The target is a helix-turn-helix domain-containing protein from Desulfovibrionaceae, and the sequence used here may represent only one domain of it.

Target sequence: MSNSLEKIGSKIRKVRTSNNLSQQRMAELAGISYKYLGEIERGQVNLSVEILLKISNALHVDPSEILAKENTEQDNLFRAKFLLSELSEQDIKRAIDLLEVLKKHS

The binder is an antibody Fv, with this starting sequence: VH: QVQLQESGPGLVKPSQTLSLTCSFSGFSFNTYLIAIGWIRQPSGKGLEWLAHILGDDETDYNPSLKSRLTISKDTSKNQVSLKITSVTAADTAVYFCARLFIPLLLFPSWGQGTLVTVSS VL: DIQMTQSTSSLSASVGDRVTITCRASQSDDIYVNWYQQKPGKAVKLLIYWNEYLMSGVPSRFSGSGSGTDYTLTISSLQQEDFATYFCQQADSIPLTFGQGTKLEIK

The site is mostly helical. It includes a basic stretch bearing target K7, R13, K14 and R16, a loop from N20 to S22, and a helical surface where F78 and F82 lie among the charged D75, R79, K81 and E86. Numbering runs sequentially along each chain and follows no antibody scheme. All structures and binding outcomes described here come from computation, and none has been measured.

The first mutant carries heavy-chain L33->D, in CDR-H1, where the leucine rests against target T17. It is predicted to bind more strongly than the starting design and becomes the current lead. The aspartate keeps the T17 contact and forms a salt bridge with target K81, while heavy-chain P103 gains contact with target S18. The new charge pair is a plausible source of the gain.

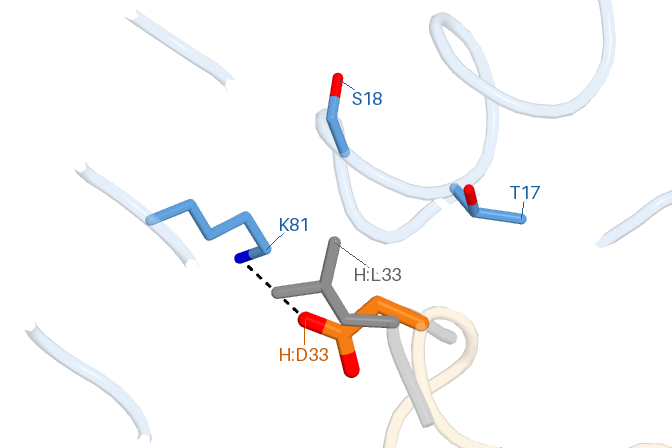
Heavy-chain L33->D is shown with target T17, S18 and K81, with the old side chain in gray, the new one in orange and target residues in blue. Each close-up shows one of several predicted models, with close polar atoms joined by dashes; the text goes by what most predictions agree on, which may be fewer bonds.

Light-chain D30->N alters a CDR-L1 aspartate that lies close to the similarly charged target E70. The change strengthens modelled binding and is carried forward. Asparagine forms a hydrogen bond with E70, so the likely benefit is that a repulsion gives way to an attraction with little difference in side-chain size.

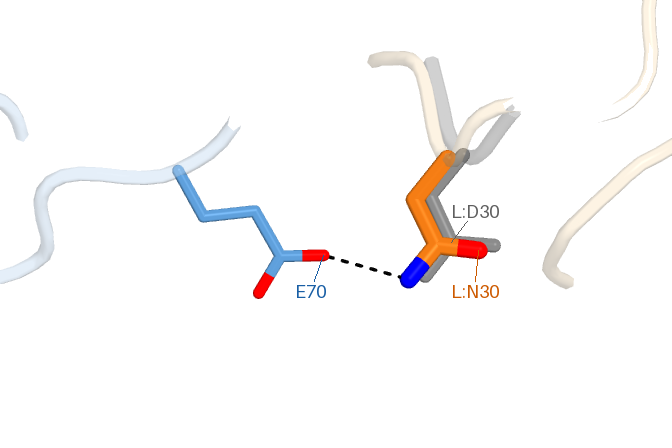
Light-chain D30->N is shown with target E70.

Light-chain I94->L concerns a CDR-L3 residue that touches target R13 and makes a backbone hydrogen bond with target S10. Against the current lead, predicted binding is about the same, and isoleucine stays. Leucine preserves the hydrogen bond but loses the R13 contact, which suggests that this packing contributes little.

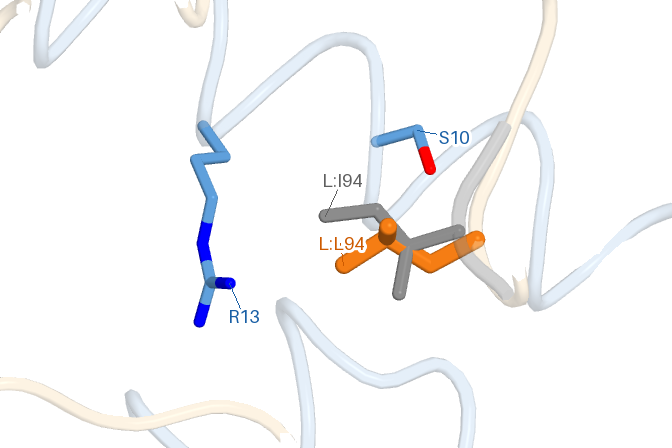
Light-chain I94->L is shown with target S10 and R13.

Light-chain Y32->K replaces a CDR-L1 tyrosine that lies against target D75 and hydrogen-bonds to it. The change is computed to be neutral for binding and is not kept. Lysine forms a salt bridge with D75, apparently exchanging one interaction for another of similar worth.

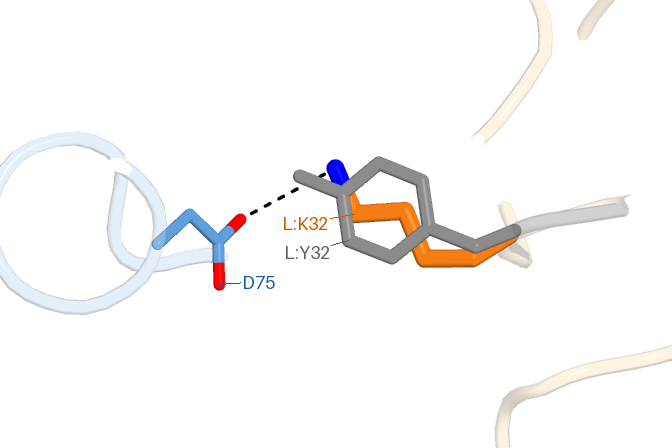
Light-chain Y32->K is shown with target D75.

Heavy-chain L105->N puts a polar residue in CDR-H3 where leucine contacts target K14. Expected binding is flat relative to the current lead, which stands. Asparagine only grazes target S10 and K14. Elsewhere, heavy-chain D60 gains a salt bridge with target R42 while the light chain loses hydrogen bonds to target K7, S10 and K14, so gains and losses may cancel.

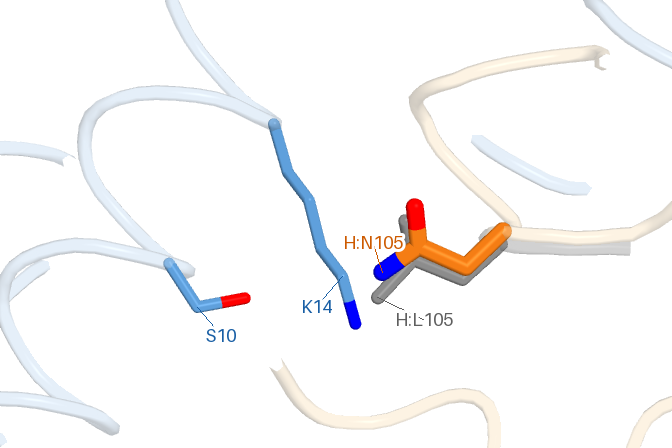
Heavy-chain L105->N is shown with target S10 and K14.

Light-chain Y49->W enlarges a framework residue that sits against target R79 and F82. This mutant is predicted to bind more weakly than the current lead and is set aside. Tryptophan keeps both contacts and reaches target L83, and light-chain Y53 gains a hydrogen bond to target R79, but heavy-chain L104 loses its contact with that arginine. The larger ring may disturb packing that the two chains share.

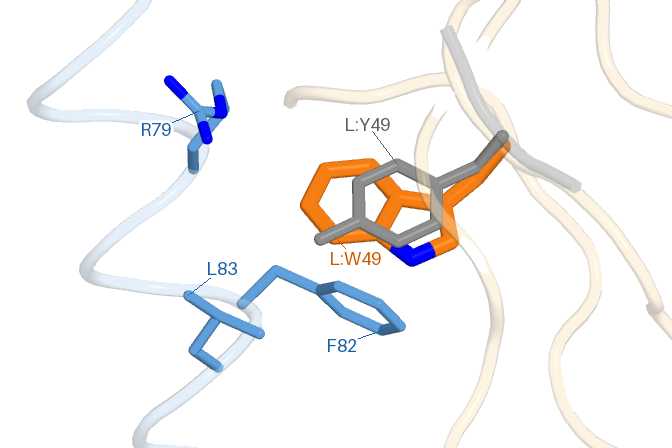
Light-chain Y49->W is shown with target R79, F82 and L83.

Heavy-chain Y32->F removes the hydroxyl from a CDR-H1 tyrosine that lies along target N20, L21 and S22, with a backbone hydrogen bond to N20. The change leaves modelled binding much as it is, and tyrosine is retained. Phenylalanine makes all the same contacts, so the hydroxyl appears dispensable.

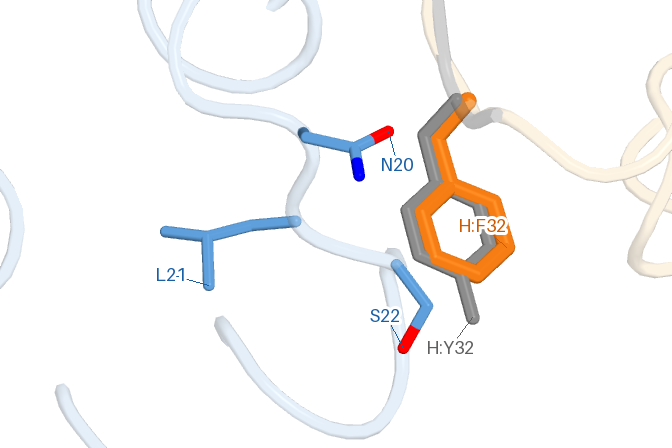
Heavy-chain Y32->F is shown with target N20, L21 and S22.

Heavy-chain G55->V adds a branched side chain at a CDR-H2 position that has no persistent contact with the target. It is predicted to make a better binder than the current lead, and it joins heavy-chain D33 and light-chain N30 in the design. Valine makes no persistent contact either, so the contacts do not explain the gain. Replacing a flexible glycine might restrain the loop, but this is conjecture.

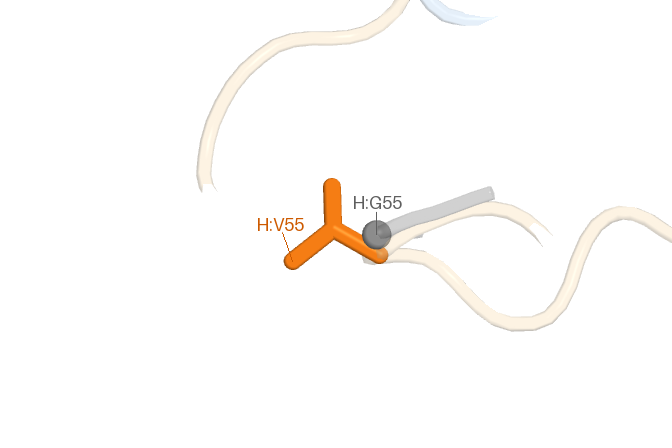
Heavy-chain G55->V is shown, with no target residue near enough to be drawn.

Heavy-chain S28->K introduces a positive charge in CDR-H1, at a serine that does not consistently touch the target. The computed effect on binding is neutral, and the change is dropped. Lysine also finds no lasting partner, which probably accounts for the lack of effect.

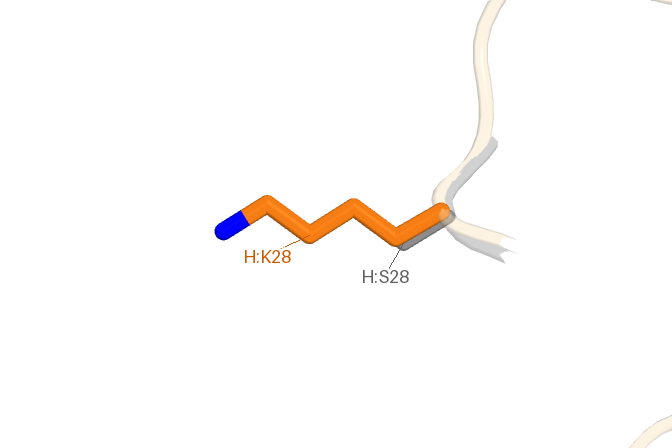
Heavy-chain S28->K is shown, with no target residue within drawing range.

Heavy-chain I102->L moves the branch point of a CDR-H3 side chain that contacts target R13 and T17. Predicted binding stays level with the current lead, which keeps isoleucine. Leucine holds only T17, heavy-chain D33 loses its own contact with that threonine, and heavy-chain E58 loses its salt bridge to target R13. The interface seems able to absorb these local losses.

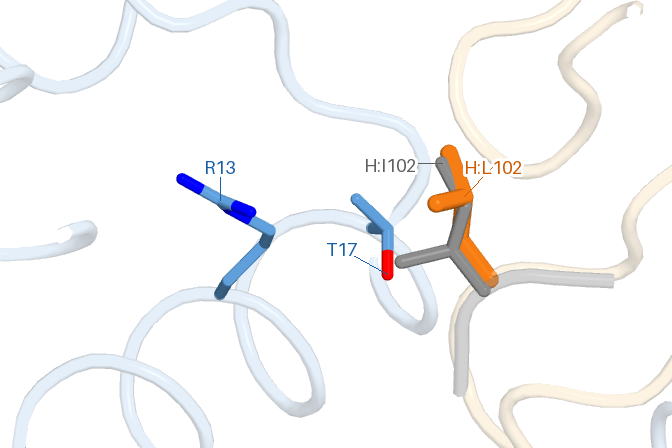
Heavy-chain I102->L is shown with target R13 and T17.

Heavy-chain R99->Y replaces the CDR-H3 arginine that forms a salt bridge with target E86. This mutant is expected to bind about as strongly as the current lead and is not adopted. Tyrosine has no stable target contact, implying that the bridge gives little net benefit, as is common when paired charges must give up contact with water.

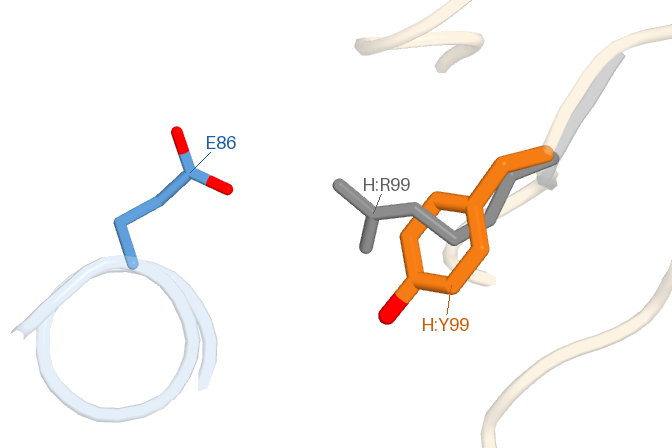
Heavy-chain R99->Y is shown with target E86.

Light-chain Y32->K recurs, now in a design containing heavy-chain V55, where the tyrosine still touches and hydrogen-bonds to target D75. The change leaves predicted binding essentially unaltered and is not kept. Lysine again pairs with D75, while light-chain D92 loses its packing against target K7. The salt bridge thus appears to offer no advantage in either background.

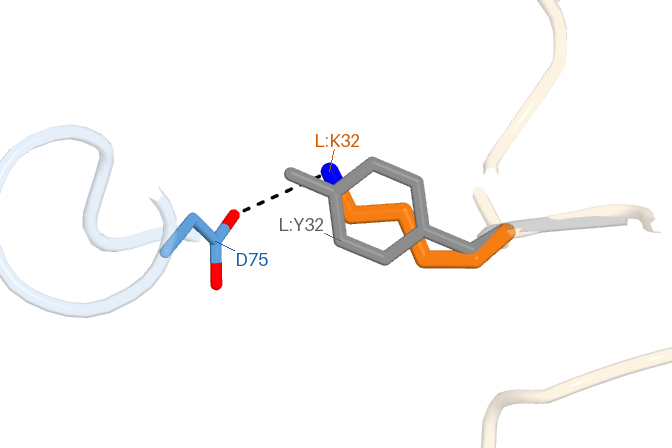
Light-chain Y32->K is shown again with target D75.

Heavy-chain L105->W places a large aromatic residue where leucine meets target K14. Against the current lead, the modelled binder is roughly unchanged in strength, so leucine remains. Tryptophan hydrogen-bonds to target S10 and lies against R13 and K14, but light-chain I94 gives up its own contacts with S10 and R13 amid other rearrangements. The ring may largely take over surface that the light chain already covers.

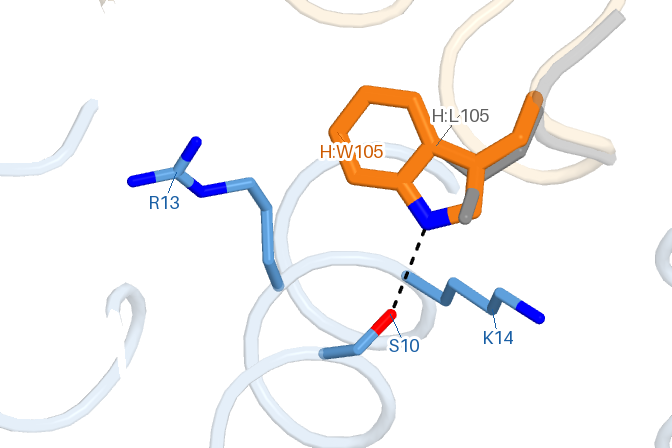
Heavy-chain L105->W is shown with target S10, R13 and K14.

Light-chain Y32->D substitutes an acid for the tyrosine that engages target D75. The change is computed to be neutral for binding, and the current lead stands. Aspartate loses D75 and merely brushes target N71, and some light-chain contacts with target K7 also disappear. Since tyrosine, lysine and aspartate all fare alike, this position's contact with D75 is probably not essential.

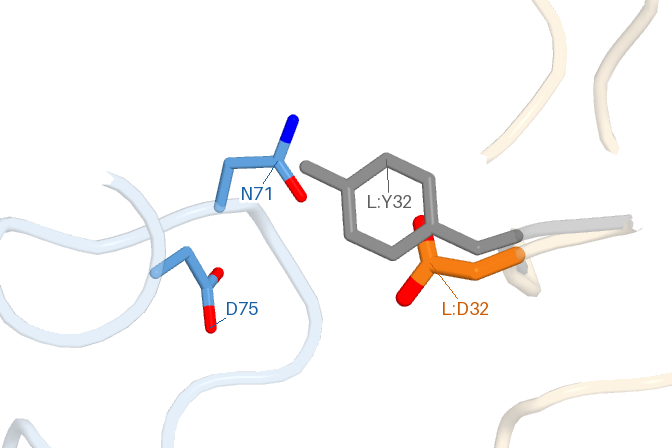
Light-chain Y32->D is shown with target N71 and D75.

Heavy-chain L106->K brings a charge to a CDR-H3 position where leucine rests on target F82. Predicted binding falls far below that of the current lead, and the change is rejected. The mutant cannot be placed on the target with confidence, so its contacts are unknown. A likely reason is the cost of burying a charge among the largely nonpolar side chains that surround F82.

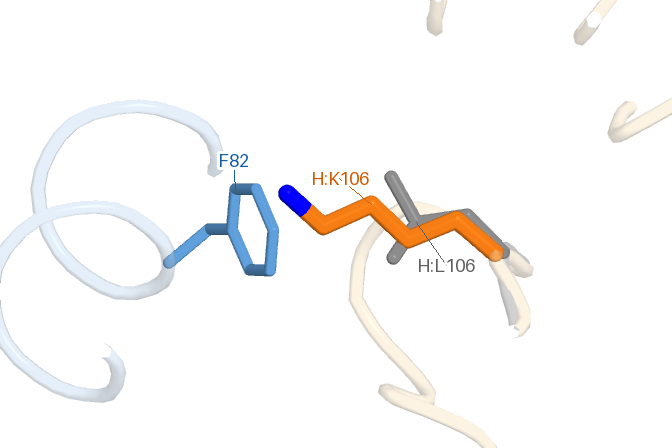
Heavy-chain L106->K is shown with target F82, with the mutant superimposed on the earlier design's pose.

Heavy-chain E58->R reverses the charge of a CDR-H2 glutamate that forms salt bridges with target R13 and R16, touches Q23 and lies near the acidic E41. This mutant is predicted to bind far more weakly than the current lead and is discarded. The binder shifts on the target, the arginine scarcely reaches target N19, and heavy-chain Y32 loses its hold on target N20 and L21. Repulsion from the target's arginines probably outweighs any relief near E41.

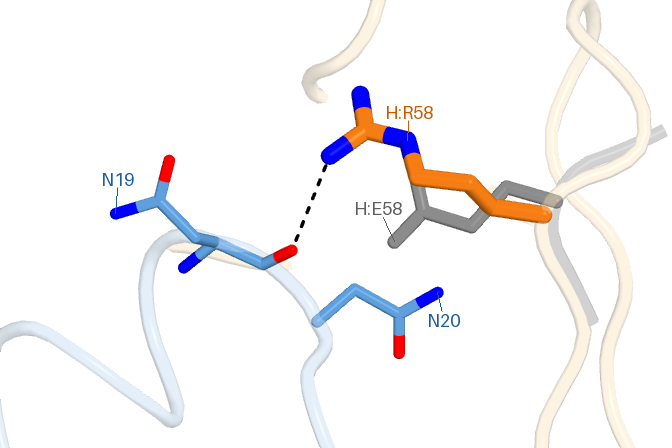
Heavy-chain E58->R is shown with target N19 and N20, with the earlier binder superimposed on the new pose.

The best design overall combines heavy-chain L33->D, light-chain D30->N and heavy-chain G55->V. It is predicted to bind far better than the starting design, and its interface is modelled with confidence.

Final sequence: VH: QVQLQESGPGLVKPSQTLSLTCSFSGFSFNTYDIAIGWIRQPSGKGLEWLAHILVDDETDYNPSLKSRLTISKDTSKNQVSLKITSVTAADTAVYFCARLFIPLLLFPSWGQGTLVTVSS VL: DIQMTQSTSSLSASVGDRVTITCRASQSDNIYVNWYQQKPGKAVKLLIYWNEYLMSGVPSRFSGSGSGTDYTLTISSLQQEDFATYFCQQADSIPLTFGQGTKLEIK

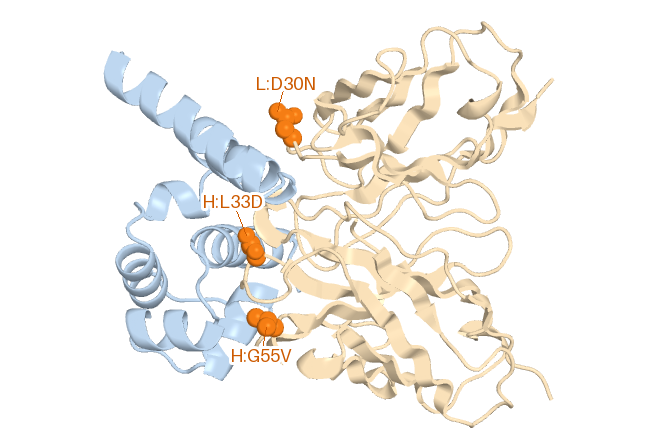
The whole final complex is shown with the target in pale blue, the binder in pale orange and the side chains that differ from the start as orange spheres.

The predictions favor a binder that covers target F78 and F82 with nonpolar side chains and meets target R13 and R16 with negative charge. Heavy-chain F101, P103, L104, L106 and P108 supply that cover, together with light-chain Y49, W50 and M55. Of these, only heavy-chain 106 and light-chain 49 are tested, and there leucine is preferred to lysine and tyrosine to tryptophan. Heavy-chain E58 and the untested D60 supply the acids.

Around these regions, the predictions favor a neutral hydrogen-bonding residue at light-chain 30, valine over glycine at heavy-chain 55, and aspartate at heavy-chain 33, although its salt bridge to target K81 does not persist in the final model. Heavy-chain 28, 32, 99, 102 and 105 and light-chain 32 and 94 tolerate the changes tried without predicted gain. What the models disfavor is an acid beside target E70, extra bulk at light-chain 49 and, above all, a positive charge at heavy-chain 58 or 106.